Engineer: The target is a flagellar FlaF family protein from Rhodospirillales, and the binder is a 69-residue minibinder. I'll call the current best design the parent sequence.
Target: MAEADFDNLSSLEKDAFGLSRAAVLLDQARENDDAAALTNALNHNLEIWVAIRTFVSKEDNAVPADVRDNLLKLGQYVAEVTFKSAEGLSASDIASLVNINLQISEGLLEGAAS
Starting binder: SSNSEAIKKFLKRFIRYIKRNADNPEMRDAFIAMMELLEGLLERYTDDPEMRELYEEIEKLKDELEKRN

This is the structural model for those sequences.
Amino acid sequence: MAEADFDNLSSLEKDAFGLSRAAVLLDQARENDDAAALTNALNHNLEIWVAIRTFVSKEDNAVPADVRDNLLKLGQYVAEVTFKSAEGLSASDIASLVNINLQISEGLLEGAAS
Amino acid sequence: SSNSEAIKKFLKRFIRYIKRNADNPEMRDAFIAMMELLEGLLERYTDDPEMRELYEEIEKLKDELEKRN
Repeated sequence: MAEADFDNLSSLEKDAFGLSRAAVLLDQARENDDAAALTNALNHNLEIWVAIRTFVSKEDNAVPADVRDNLLKLGQYVAEVTFKSAEGLSASDIASLVNINLQISEGLLEGAAS
Repeated sequence: SSNSEAIKKFLKRFIRYIKRNADNPEMRDAFIAMMELLEGLLERYTDDPEMRELYEEIEKLKDELEKRN
């Protein structure tokens, strides 16, 4: 996968496509029962959510407080599931991460289409 | 079921977004790469008529983007 695929997108577009790509990779790793791919997808997804946390934590961002609080809670959940993976994850855990990512990605694309 | 609804909602937004930005060559490769990933995902949902319609729309849109410039 060429990492430059998203280089020309705005920050909002990069986050949205990054989240949806991460969701698909999580789903594929689970479907293929590929433990190494799942570990990589989980860590990659966590990196995205850490970047989101950093962005919404900045003093000068334009994100409404309730959206910021929700994103912080969701990112904490993502971190908890990712660290839990050492003990094994259920299909329900993976489905939740996919669902969260796609819902947030959809919302970001809505905002980008201003 | 909940994943299915999230997937549909995302796809409808994604398709609308690509159509709005289809003439931007800087975005073309990113759009095609994402559509190829989504086709793989959608192959598991073919018994849902709405998902089949979205899958067909993705294929058509990818073909259109591949033919441009």
What does the site look like?

Analyst: It is mostly helical and has two stretches. Binder helix 1 runs along target residues A95 to A113, where small and greasy side chains (A95, V98, L102, L109) sit among acids (E106, E110). Binder helix 2 covers target L9, F17, S20, R21, V24, D27 and E31. Binder F10, F14 and Y17 supply aromatic packing from helix 1, while F31, L37 and L41 fill in from helix 2. All structures, and every gain, loss or neutral result, are computed estimates, not measurements. Whether any of these designs really binds is unknown.

Engineer: Start near the beginning of helix 1, with N3T. Binder N3 packs against target A95. What happens in this mutant?

Analyst: The substitution is predicted to leave binding about unchanged, so the parent sequence stays. T3 makes only light contact with target A95, V98 and N99. Binder A6 picks up L102, while R20 loses its H-bond to the backbone of A113. One small polar residue replaces another, which probably explains the small effect.

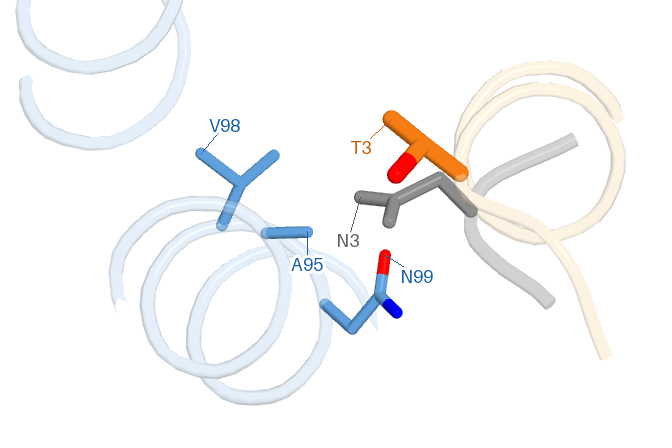
Close-up of N3T near target A95, V98 and N99, with the old side chain gray, the new one orange and the target's residues blue. The close-ups each come from a single predicted structure, whose polar contacts are dashed; a bond that most other predictions lack is treated as absent in the text.

Engineer: Next is M34H, in the middle of helix 2. Binder M34 packs on target S20 and R21.

Analyst: This mutant is predicted to boost binding, and H34 is carried forward in the new parent sequence. H34 still packs on S20 and R21, adds F17, and forms an H-bond to S20. Histidine is both polar and aromatic, so it likely suits a spot where a serine lies beside a phenylalanine.

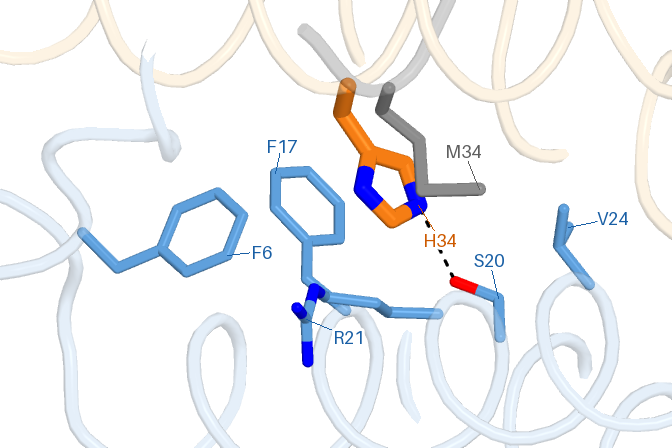
Close-up of M34H with target F6, F17, S20, R21 and V24.

Engineer: The next mutant pairs A6T with H34F. Binder A6 packs on target N99 and L102, and H34 has the contacts you just described.

Analyst: Together they are predicted to diminish binding by a large margin, and the parent sequence is kept. T6 holds the same two contacts as A6. F34 still packs on S20 and R21 but loses F17 and the H-bond to S20. Farther off, binder F10 and F14 both lose L109. Phenylalanine can't replace histidine's polar contact, which may be part of the problem, but the pair doesn't separate the two substitutions.

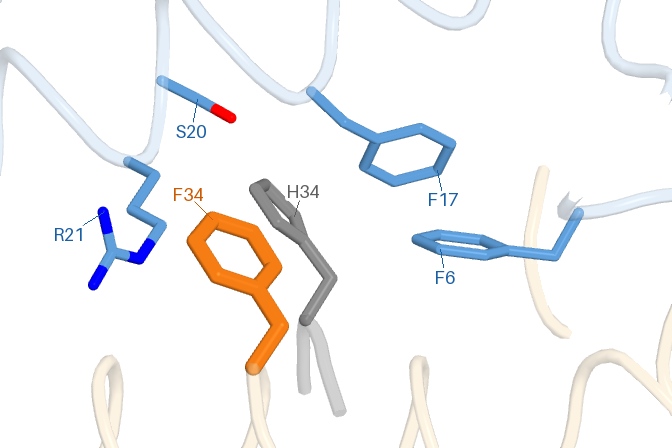
Close-up of H34F with target F6, F17, S20 and R21.

Engineer: Now A30P with R44I, both in helix 2. What do the old residues do?

Analyst: Binder A30 packs on target F6 and L9. R44 forms a salt bridge with D27 and packs on E31. Replacing both is predicted to diminish binding sharply, so neither is kept. P30 has no steady target contact, and I44 keeps only the packing on E31. Binder Y45 gains an H-bond to D27, but M27 loses L9. Proline tends to disrupt a helix and isoleucine carries no charge to pair with D27, so either change could contribute.

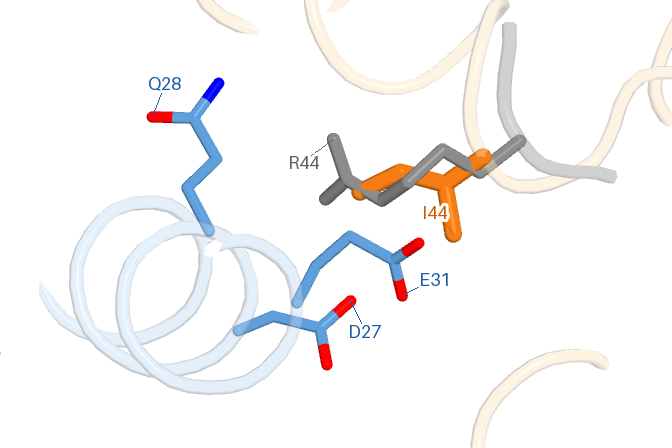
Close-up of R44I with target D27, Q28 and E31.

Engineer: Back on helix 1, take R13A. Binder R13 packs on target E106, L109 and E110, and has a salt bridge with E106.

Analyst: On its own, R13A is predicted to boost binding, and A13 joins the parent sequence. A13 still packs on E106 and E110. Binder R16 now forms a salt bridge with E110, and R20 packs on A113. Some contacts are lost too: K9 and F10 no longer pack on E106, nor M27 on L9. R16 may make up for part of the missing charge, but the contacts don't fully explain the gain.

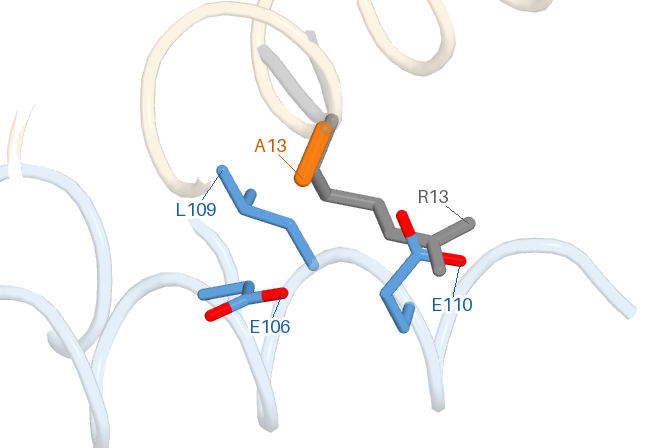
Close-up of R13A with target E106, L109 and E110.

Engineer: What about N3M together with H34S?

Analyst: In the parent sequence, binder N3 packs on target A95, H-bonds to its backbone, and also H-bonds to N99. H34 packs on F17, S20 and R21 and H-bonds to S20. The double mutant is predicted to diminish binding by a wide margin, so the parent sequence is unchanged. M3 packs on A95 and V98, but S34 only grazes F17, and binder A6 loses N99. Serine is polar but small, and probably can't fill the space histidine occupied. The blame can't be assigned from this pair alone.

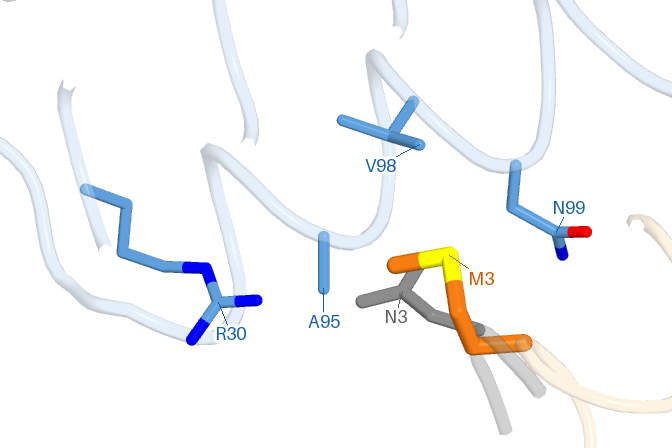
Close-up of N3M with target R30, A95, V98 and N99.

Engineer: Then three at once in helix 2: A30V, H34F and R44K. Binder A30 has no steady target contact at this stage, H34 is as before, and R44 bridges D27 and packs on E31.

Analyst: The triple mutant is predicted to diminish binding heavily, and nothing is carried forward. V30 finds no steady contact either. K44 forms salt bridges with both D27 and E31, though it sits near the like charge of target R30. F34 packs on the same three residues as H34 but lacks the H-bond to S20. That lost polar contact is a plausible cause, though three changes came together.

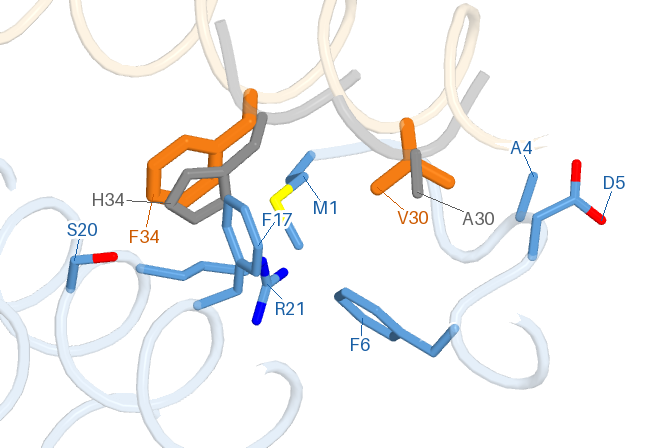
Close-up of H34F and A30V with target M1, A4, D5, F6, F17, S20 and R21.

Engineer: Next, L41F with R44K, toward the end of helix 2. Binder L41 packs on target V24 and D27, and R44 is unchanged from before.

Analyst: This pair is predicted to boost binding, and both substitutions enter the parent sequence. F41 packs on the same V24 and D27. K44 again bridges D27 and E31 and packs on E31, with R30 still close by. A larger aromatic side chain at 41 and a positive charge shared between two acids both seem reasonable here, but the pair doesn't show which matters more.

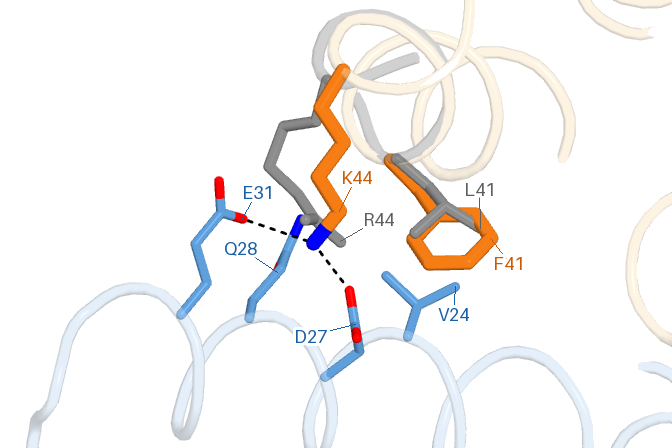
Close-up of R44K and L41F with target V24, D27, Q28 and E31.

Engineer: Now a triple on helix 1: K9Y, F10M and Y17N.

Analyst: Binder K9 merely brushes target E106. F10 packs on S20, L102, S105 and L109, and Y17 packs on L109 and A112. Changing all three is predicted to diminish binding strongly, so the parent sequence remains. Y9 now packs on E106, but M10 retains only S20 and L102. N17 H-bonds to E13 and packs on F17 and L109. Two aromatic side chains are lost from a greasy part of the interface, which may outweigh the new contacts, though the trio doesn't isolate any one change.

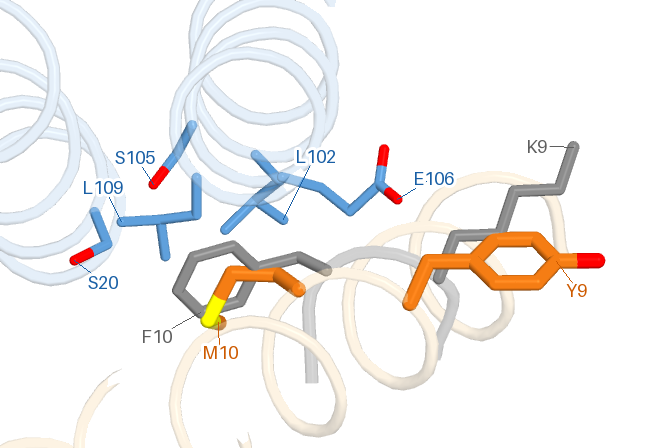
Close-up of F10M and K9Y with target S20, L102, S105, E106 and L109.

Engineer: How does A30V do by itself? Binder A30 just skims target F17.

Analyst: Predicted binding is about the same, so A30 stays. V30 packs on D5, L9 and F17, yet the extra contact brings no clear predicted benefit. The contacts don't explain why.

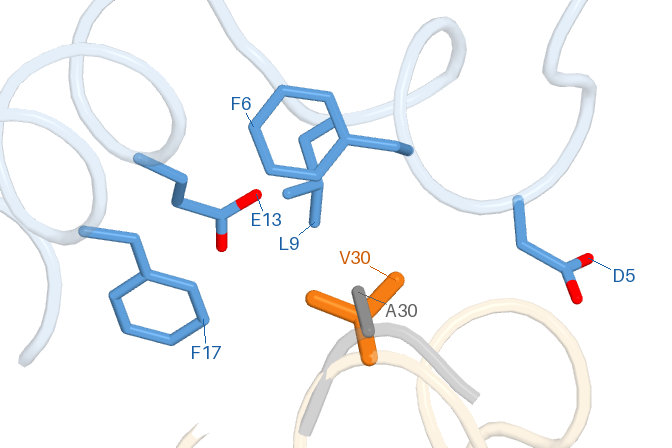
Close-up of A30V with target D5, F6, L9, E13 and F17.

Engineer: Another triple: N3M, A6T and M27L. Binder N3 H-bonds to target N99, A6 packs on N99, and M27 lightly touches L9 and E13.

Analyst: The combination is predicted to boost binding, and all three substitutions are carried forward. M3 packs on A95, V98 and N99. T6 packs on N99 and L102 and H-bonds to N99, so the polar contact moves from position 3 to position 6. L27 packs on L9. A greasy residue beside A95 and V98, with a polar one at N99, looks like a sensible match, but the gain belongs to the trio.

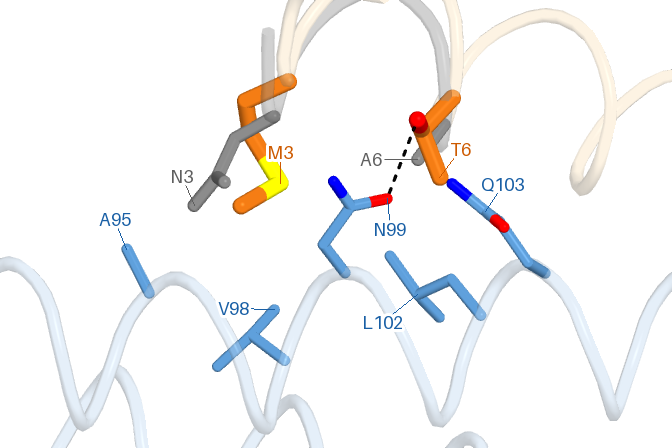
Close-up of N3M and A6T with target A95, V98, N99, L102 and Q103.

Engineer: E26K reverses a charge near the start of helix 2. Binder E26 has no steady target contact.

Analyst: The effect on predicted binding is negligible, and E26 is retained. K26 makes only faint contact with target D5 and N8. Opposite charges could attract K26 to D5, but contact this slight probably adds little.

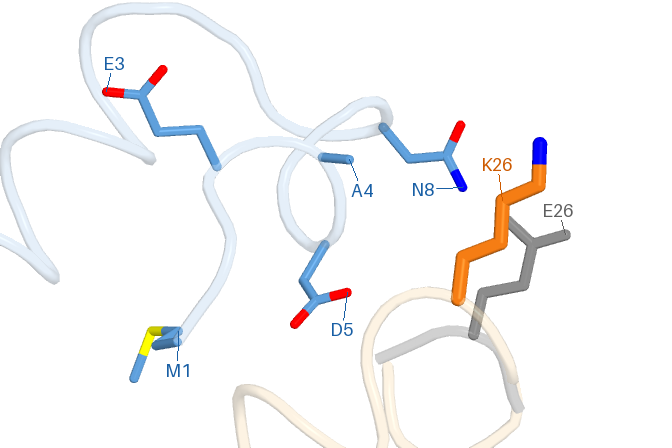
Close-up of E26K with target M1, E3, A4, D5 and N8.

Engineer: And S2G, in the loop before helix 1?

Analyst: Binder S2 has no steady target contact. The mutant is predicted to bind about as well as the parent sequence, which stands. G2 doesn't touch the target either, consistent with a position outside the interface.

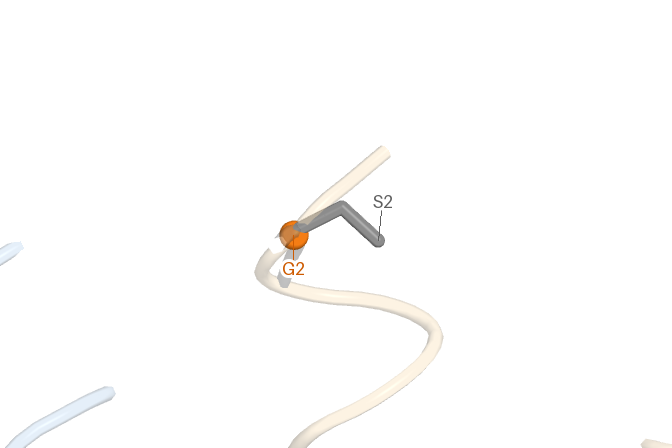
Close-up of S2G, with no target residue close enough to be drawn.

Engineer: R20A is at the far end of helix 1, where binder R20 packs on target A113.

Analyst: Predicted binding hardly shifts, and R20 stays. A20 has no steady target contact, so the packing on A113 seems to contribute little.

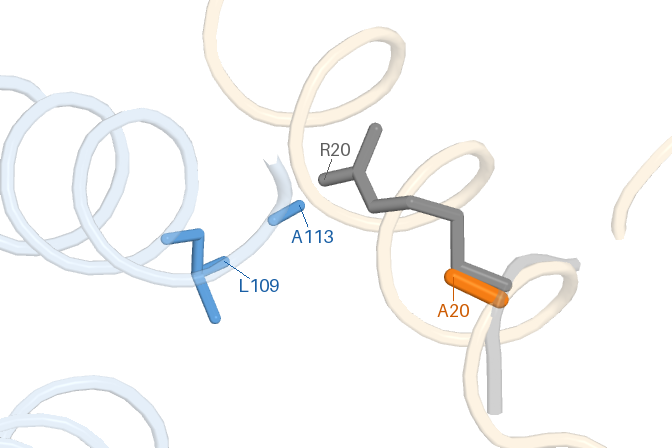
Close-up of R20A with target L109 and A113.

Engineer: Try N24K with A30V. Neither binder N24, in the loop between helices 1 and 2, nor A30 has a steady target contact now.

Analyst: Together they are predicted to be roughly neutral, so neither is adopted. K24 remains clear of the target, while V30 packs on F17. As with A30V alone, added packing at position 30 doesn't translate into a clear predicted gain.

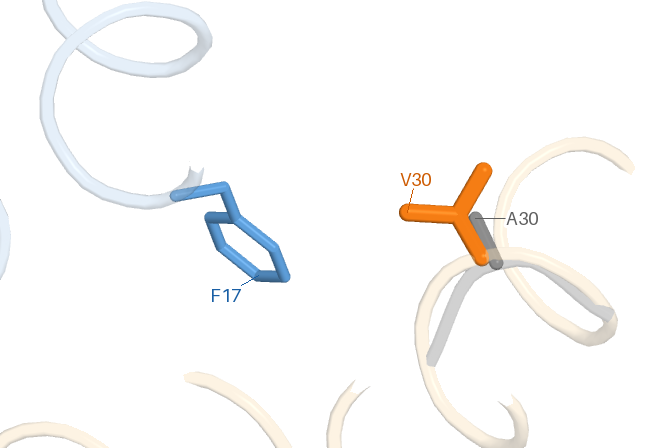
Close-up of A30V with target F17.

Engineer: R16K keeps the positive charge. Binder R16 has a salt bridge with target E110.

Analyst: There is no clear change in predicted binding, and R16 is kept. K16 scarcely contacts E110 and the salt bridge is gone, while binder K9 now packs on E106. That new contact may offset some of the loss, but this is uncertain.

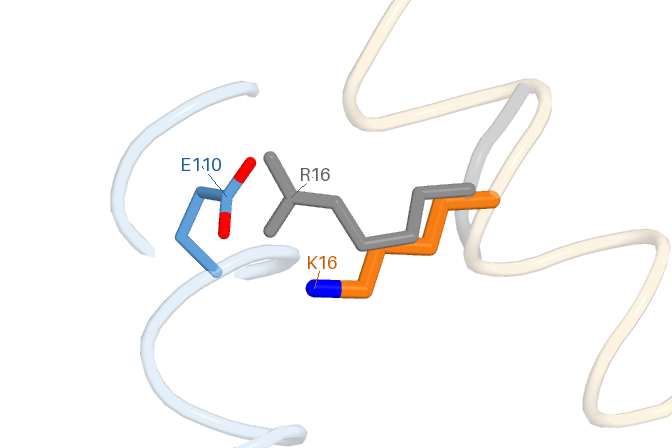
Close-up of R16K with target E110.

Engineer: Now R20K with M51L. Binder R20 packs on target A113, and M51, in helix 3, has no steady target contact.

Analyst: This mutant is predicted to match the parent sequence, which remains in place. K20 H-bonds to the backbone of A113, and L51 still makes no steady contact. Lysine keeps arginine's charge, so a small effect at 20 is unsurprising.

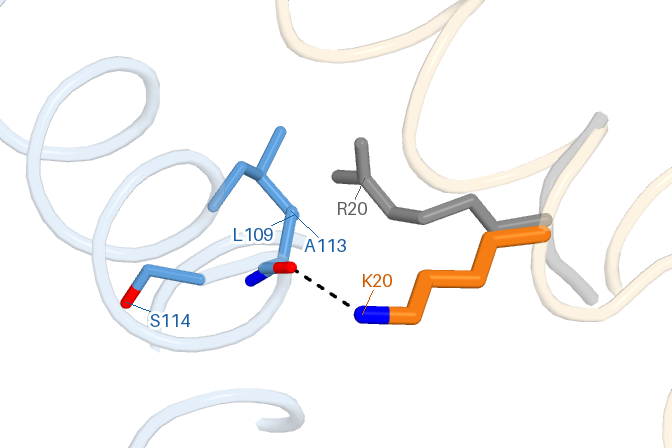
Close-up of R20K with target L109, A113 and S114.

Engineer: Which sequence is best overall?

Analyst: The parent sequence after the M3, T6 and L27 changes. It differs from the start by N3M, A6T, R13A, M27L, M34H, L41F and R44K, and is predicted to bind far better than the starting design.
Final binder: SSMSETIKKFLKAFIRYIKRNADNPELRDAFIAHMELLEGFLEKYTDDPEMRELYEEIEKLKDELEKRN

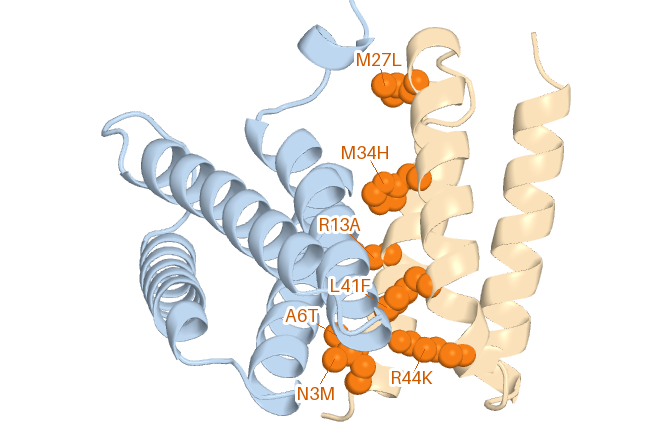
The whole final complex, with the target pale blue, the binder pale orange, and the side chains that differ from the start as orange spheres.

Engineer: So what does this target want from a binder?

Analyst: On helix 1, the predictions favor a greasy side chain at 3 against target A95 and V98, with a small polar one at 6 for N99. That rests on a combined gain, and each substitution also appears in a poor pair with a change at 34. Aromatic residues at 10 and 17 look worth keeping around L102 and L109, though they were tested only together. Alanine at 13 is the clearest helix 1 result, since it was tried alone: more positive charge beside E106 and E110 isn't automatically better.

On helix 2, position 34 stands out. Histidine beats methionine in a direct comparison, and every mutant that replaces it with phenylalanine or serine falls far behind. Those always came with other changes, so the case is strong but not proven. The predictions favor a side chain that can both pack on F17 and H-bond to S20. Farther along, they favor an aromatic residue at 41 against V24 and a positive one at 44 facing D27 and E31, again as a pair. Leucine at 27, near L9, is supported only as part of its trio.

Avoid proline at 30 and an uncharged residue at 44, with the caution that those two were tested together. Valine at 30 is tolerated but brings no clear gain. Positions 2, 16, 20 and 26 also tolerate the changes tried, so they are better places to adjust other properties than to seek stronger predicted binding.